Side chain substitutions in a nanobody designed against petunia actin-depolymerizing factor 1

The target is actin-depolymerizing factor 1 from Petunia hybrida: MANAASGMAVHDDCKLRFLELKAKRTHRFIVYKIEEKQKQVVVEKIGEPTESYEDFAASLPENECRYAVYDFDFVTAENCQKSRIFFIAWCPDTARVRSKMIYASSKDRFKRELDGIQVELQACDPTEMGLDVIQSRAN

The starting nanobody, numbered sequentially along its chain: QLQLVESGGGLVQAGGSLRLSCTASGSPEFMGWFRQGPGKEREFVAVILTEDGITYYVDSVKGRFTISRDNAKNTLYLQMNSLKSEDTAVYYCAAAEDVFDFDTLYWGKGTRVTVSS

Backbone model:
């Protein structure tokens, strides 16, 4: 199905950096931003594997929307090392309505470029993406 | 070219309710309501994305106003409850074919709502 919601383009770096995160595990997270004038999603920030979830959460603007992916590592009850790739739609209540609409209508189009997302999370405030939420959704 | 026709405005006492309607001639990606009070700039009230039904409201109307759409009739509604004098305004239906064209909206002619104390 064509994306009837917008003519948004996805910059080539978005998929390239995601494939590096997925296949090479070289990035902890990627923050994506829609450039409204260009109608295009771009990579805004890449997190190093040594950065914490708190570093990631602090990188998200308090009153602006973003998409992000986060490579969450954890150990199961059976002592097995595992990971889950999260897609996070950060759309805080304080963001401009225009921005919220653009991110909501573009989300499915953008996710199709990111093959391998295992968990999707929508967050309107920091508590909806707290580490406790991430941990519960990973298992 | 989208055509928008509003109706449902009128005089209502504070605490009362009113329902506005807007019929669209095309297939807009979103539809919404804006209002312009006396001596004020036009302000956003509520919007609905037509495909998935996601809604957004300005804070001052949350919990009192409900935006909805009848897909079969291609008609947008704004149910306004617990009306206050500060809700007095000309209410405009707005729509766009593309969410990125928020700056180039199609507008109706407006319908006046007056809330008396």
């Amino acid at each position: 199905m064509a994306n009837a919601a917008s003519g948004m383009a996805v910059h080539d770096d978005c998929k390239l950096r995601f494939l590096e995160l997925k296949a090479k595990r070289t990035h902890r997270f990627i923050v994506y931003k829609i450039e409204e004038k260009q109608k295009q999603v771009v990579v805004e920030k890449i997190g190093e594997p040594t950065e914490s979830y708190e570093d990631f959460a602090a990188s998200l603007p308090e009153n602006e929307c973003r998409y992000a992916v986060y490579d969450f590592d954890f150990v199961t009850a059976e002592n097995c090392q595992k990971s889950r790739i999260f897609f996070i739609a950060w759309c805080p209540d304080t963001a401009r309505v225009r921005s919220k609409m653009i991110y909501a209508s573009s989300k499915d189009r953008f996710k199709r470029e990111l093959d391998g997302i295992q968990v999707e999370l929508q967050a309107c405030d920091p508590t909806e993406m707290g580490l406790d939420v991430i941990q519960s959704r990973a298992n | 070219q989208l055509q928008l026709v509003e109706s449902g405005g009128g005089l209502v006492q504070a605490g009362g309710s009113l329902r506005l309607s807007c019929t669209a001639s095309g297939s807009p990606e979103f539809m919404g309501w804006f209002r312009q009070g006396p001596g004020k700039e036009r302000e956003f009230v509520a919007v609905i994305l037509t495909e998935d039904g996601i809604t957004y409201y300005v804070d001052s109307v949350k919990g009192r106003f409900t935006i909805s759409r009848d897909n079969a009739k291609n008609t947008l509604y704004l149910q306004m409850n617990s009306l206050k004098s500060e809700d007095t305004a000309v209410y405009y239906c707005a729509a766009a074919e593309d969410v990125f064209d928020f700056d180039t909206l199609y507008w109706g002619k407006g319908t006046r709502v007056t809330v008396s104390s």

Every structure and every change in binding described here comes from computation rather than measurement.

What do F100W+F102W do in the starting nanobody?

Prediction: Computed binding goes up slightly. The binder's W100 keeps the phenylalanine's packing against target M8, I34, E36, K39 and I102, and also reaches S6, hydrogen bonding to its backbone. Binder position 102 stays against target R98 but trades M101 for V97. Elsewhere, binder D98 and D101 lose their salt bridges to target K39. Neither substitution can be credited alone, and both enter the working design.

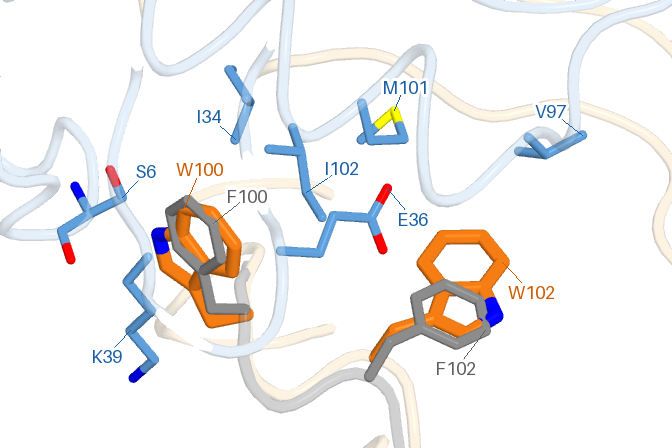
F100W+F102W near target S6, I34, K39, V97 and M101, with old side chains gray, new ones orange and target residues blue. Dashes in these pictures mark polar contacts in a single prediction; the discussion ignores those that don't recur across predictions.

How does the binder fare with W100L?

Prediction: This design scores below the working design. It yields no reliable bound structure, so its contacts are unknown. Leucine is smaller and not aromatic, and plausibly cannot cover the surface around target M8, I34 and I102 as tryptophan does. W100 stays.

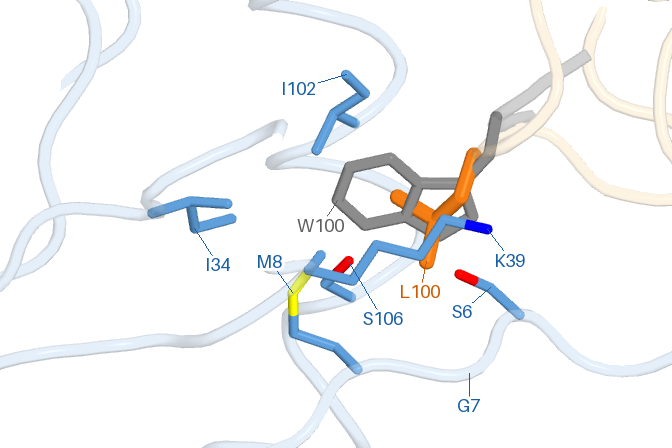
W100L, with target S6, M8, I34, K39 and I102.

What follows from L49I?

Prediction: The substitution is predicted to impair binding. Binder L49 rests against target M101 and A104, but the isoleucine version cannot be placed on the target with confidence. Isoleucine has the same size and branches closer to the backbone, though without new contacts to compare, the cause remains open. The working design keeps L49.

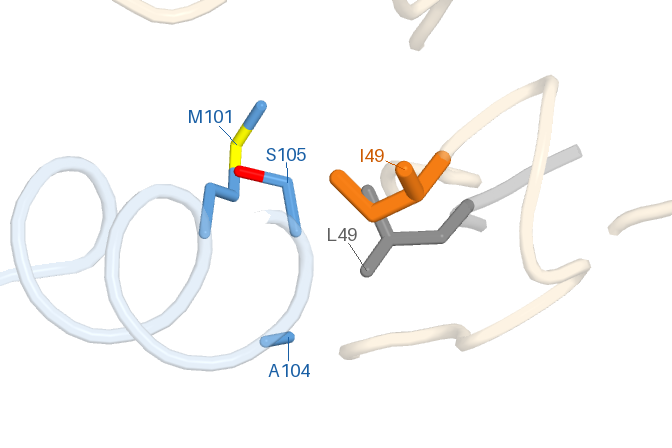
L49I, with target M101, A104 and S105.

What happens with D52Q?

Prediction: Predicted affinity rises. Binder D52 only grazes target A104, and Q52 only grazes S105, while binder W102 regains contact with target M101. A neutral side chain may suit this uncharged stretch of helix better than a carboxylate, which is costly to shield from water. Q52 is carried forward.

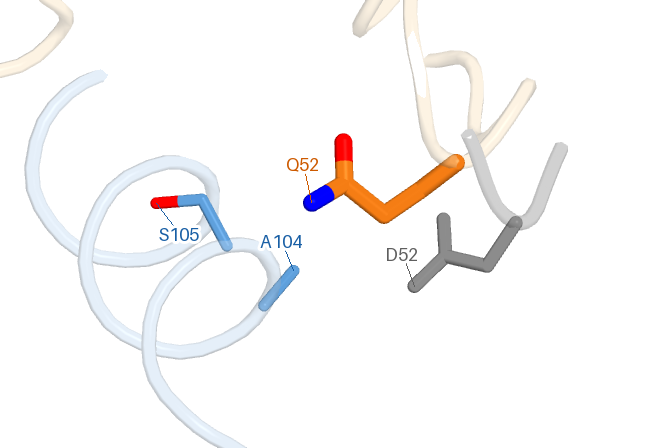
D52Q beside target A104 and S105.

What does reversing a charge with E51R do?

Prediction: It is predicted to stabilize the complex. Binder E51 has no lasting contact with the target, and R51 merely brushes target S105. The effect could be electrostatic, but the contacts do not explain it. R51 joins the working design.

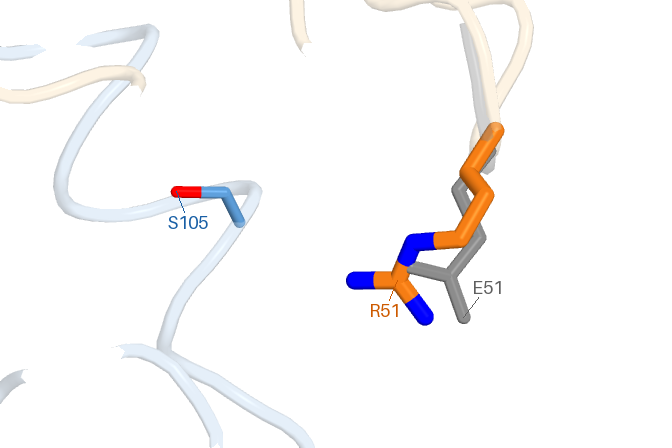
E51R beside target S105.

How does W100Y compare?

Prediction: Computed binding is essentially unchanged. Binder Y100 still lies against target M8, I34, K39 and I102. It gives up E36, but forms a hydrogen bond to S106 and a backbone hydrogen bond with R98. A salt bridge appears between binder D98 and target K39, while the one between binder D103 and target R98 disappears. These gains and losses may cancel, and W100 is retained.

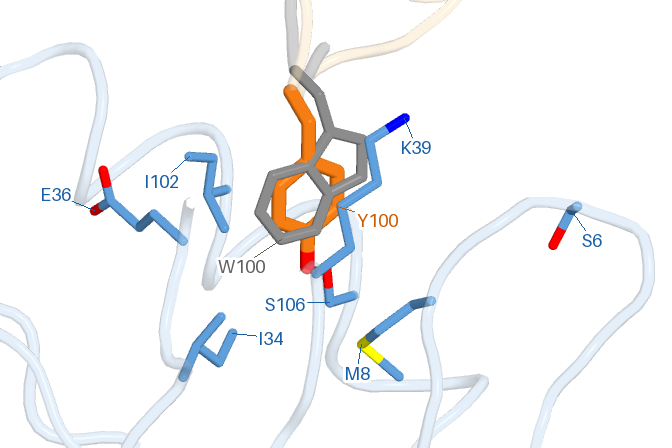
W100Y among target M8, I34, E36, K39, I102 and S106.

What about a hydrophobic side chain, through Q52L?

Prediction: Computed binding goes up. Binder Q52, by now resting against target S105, gives way to a leucine that only skims A104 and S105, and binder V99 gains contact with target S105. Since aspartate, glutamine and leucine rank in rising order, lower polarity may matter more here than close packing. L52 is adopted.

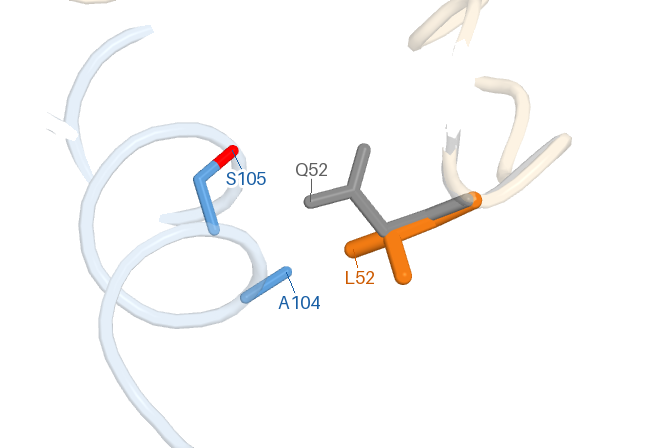
Q52L beside target A104 and S105.

With L52 in place, what does W100Y do?

Prediction: The design scores about level with the working design. Tyrosine loses tryptophan's contacts with target S6 and E36, including the S6 hydrogen bond, and again bonds with S106 and R98. Binder D98 and D101 both form salt bridges to target K39, while binder D103 lets go of target R98 and binder V99 of target S105. The site seems to accept either ring, and W100 remains.

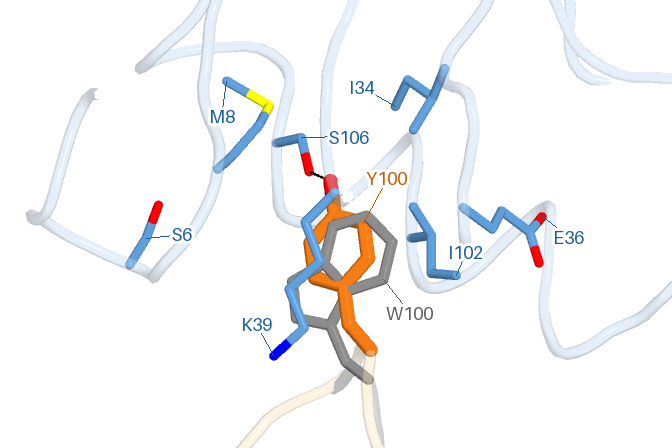
W100Y, with target S6, E36, K39, I102 and S106.

And how does L49I behave alongside R51 and L52?

Prediction: Predicted affinity holds roughly steady. Either side chain sits against target M101. Binder R51 gains a hydrogen bond to the backbone of target S105, and binder W100 loses its packing with target S6. The earlier penalty for isoleucine is absent, which suggests that its effect depends on binder positions 51 and 52. The working design is unchanged.

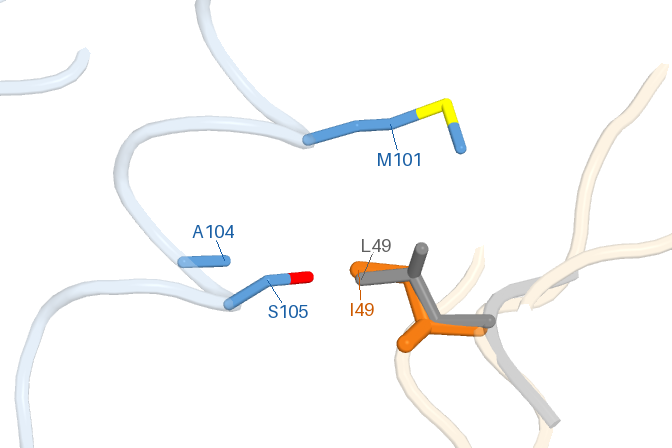
L49I near target M101, A104 and S105.

What is the effect of F30I+V47L+W100Y?

Prediction: Predicted affinity falls sharply. Binder I30 and L47 keep their contact with target M101, L47 adds V97, and Y100 makes the same hydrogen bonds as before. At target R98, however, both the packing of binder W102 and the salt bridge from binder D103 vanish. New polar contacts with target N3, S6 and K39 apparently do not compensate. Because W100Y alone makes little difference, suspicion falls on F30I, V47L or the combination. None is kept.

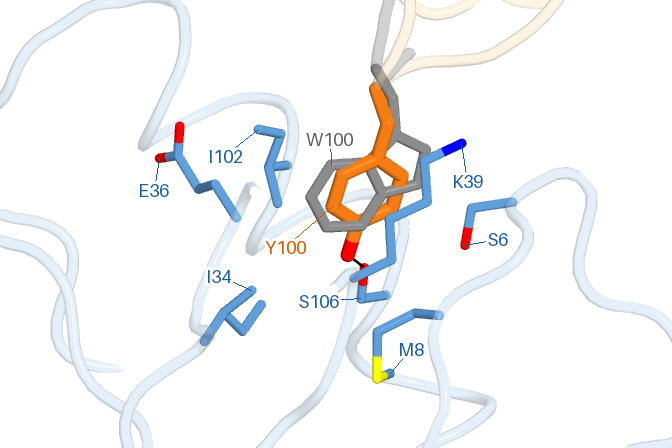
The W100Y substitution of this design, with target S6, M8, K39, I102 and S106.

Where does R51E+W100F+D101E land?

Prediction: Computed binding stays about the same. Binder F100 loses target S6 but keeps the other packing partners and gains a backbone hydrogen bond with R98. Binder E101 and D98 form salt bridges to target K39, and neither residue at binder position 51 engages the target consistently. The new bridges might offset the cost of undoing earlier substitutions, but the effects cannot be separated. The working design stands.

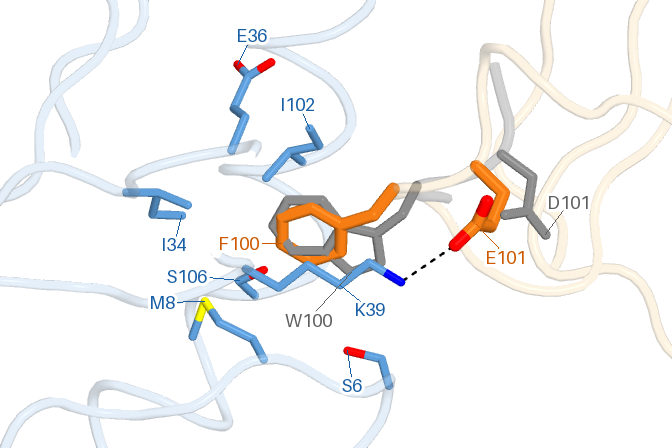
W100F+D101E from this design, with target S6, M8, I34, K39 and I102.

What comes of L49F+V99I+W100F?

Prediction: The set is predicted to destabilize the complex severely. No dependable bound arrangement emerges. In the working design, binder L49 and V99 both lean on target M101, and V99 also meets S6, I102 and S105, so larger side chains could crowd the helix. F100 is tolerated in other designs, making L49F and V99I the likelier causes, though neither is tested alone. All three are dropped.

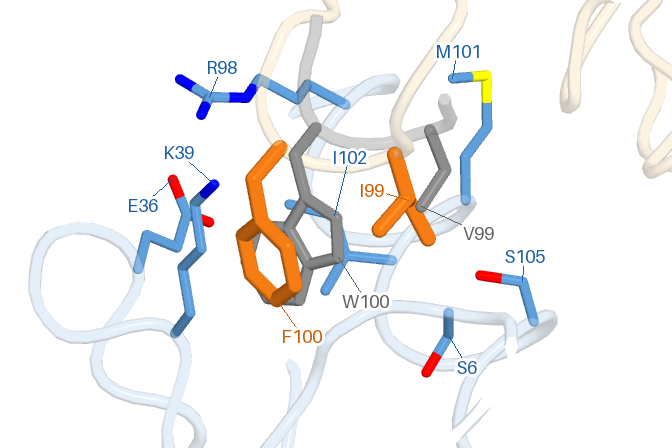
V99I+W100F from this design, with target S6, K39, M101, I102 and S105.

How does L49I+D98S+T104D turn out?

Prediction: It scores slightly above the working design. Binder I49 contacts target M101 as leucine does, S98 grazes target S6 just as aspartate does, and binder position 104 makes no persistent contact either way. Binder V99 loses its contact with target M101. Nothing here accounts for the small gain, and all three substitutions go forward together.

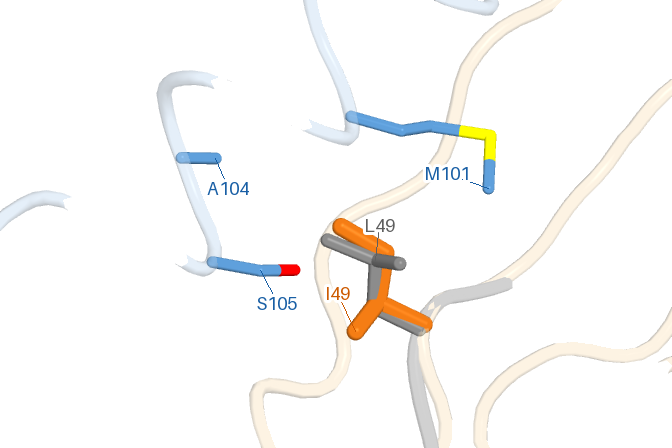
The L49I substitution of this design, with target M101, A104 and S105.

What happens when F30A removes a ring?

Prediction: Predicted affinity rises a little. Binder A30 still reaches target M101. Binder V99 shifts from target S105 back to M101, and binder W100 gains a backbone hydrogen bond with target R98, while binder Y56 loses contact with target V97. The smaller residue may give its neighbors room to settle around the methionine. A30 enters the working design.

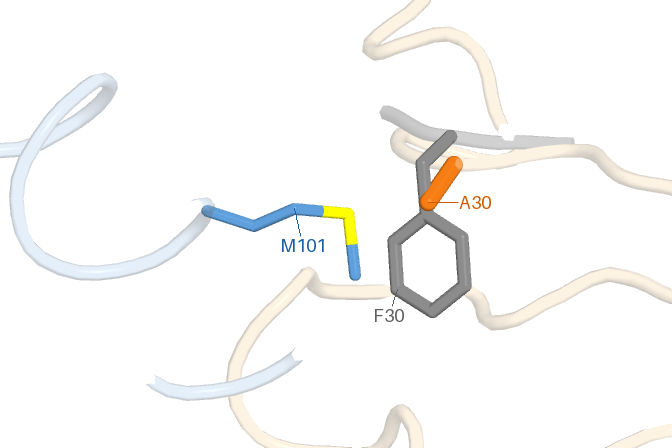
F30A beside target M101.

What does W102V do?

Prediction: Computed binding goes down. Binder V102 touches the same target residues as tryptophan, R98 and M101, but binder A30 and V99 both lose contact with M101. Binder Y56 and W100 pick up target V97 and S6, respectively. A broad ring probably covers more surface than valine and supports the surrounding packing. W102 stays.

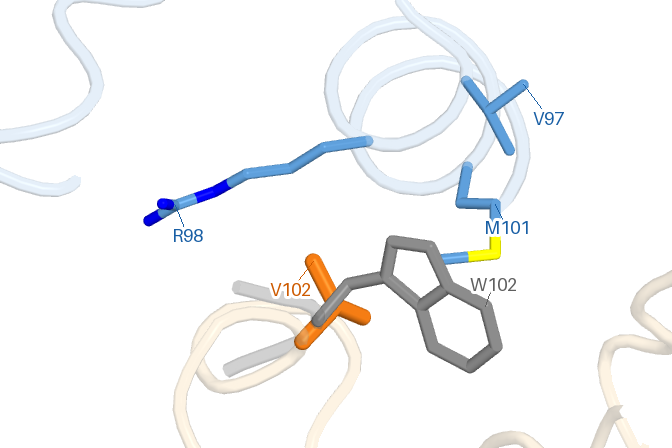
W102V, with target V97, R98 and M101.

The best design overall carries F30A+L49I+E51R+D52L+D98S+F100W+F102W+T104D. Its predicted binding is far better than that of the starting nanobody, and its interface is modelled with confidence.

Its sequence: QLQLVESGGGLVQAGGSLRLSCTASGSPEAMGWFRQGPGKEREFVAVIITRLGITYYVDSVKGRFTISRDNAKNTLYLQMNSLKSEDTAVYYCAAAESVWDWDDLYWGKGTRVTVSS

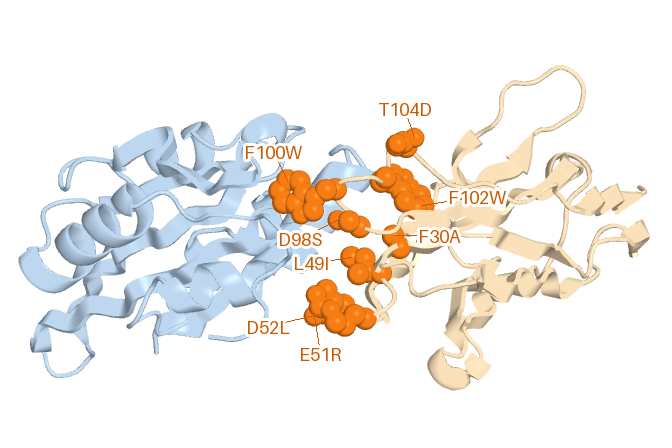
The final complex, with the target pale blue, the binder pale orange and side chains that differ from the start as orange spheres.

The predictions favor a binder that surrounds the target helix from V97 to S105 with mostly hydrophobic side chains. Target M101 is the center, contacted by binder A30, V47, I49, Y56, V99 and W102. Around it, binder F44 covers target V97, Y56 hydrogen bonds to the backbone of target K100, and D103 pairs with target R98.

They also favor an aromatic ring at binder position 100, against target M8, I34, K39 and I102, where tryptophan and tyrosine do about equally well. Binder position 102 prefers tryptophan to valine, alanine is enough at 30, and leucine is the best residue tried at 52. Arginine at 51 beats glutamate when changed alone, for reasons that remain unclear.

The modelled results argue against leucine at binder position 100, aspartate at 52, and the combinations containing F30I+V47L or L49F+V99I, which reshape the packing around target M101. Salt bridges to target K39 appear optional, as the best design has none.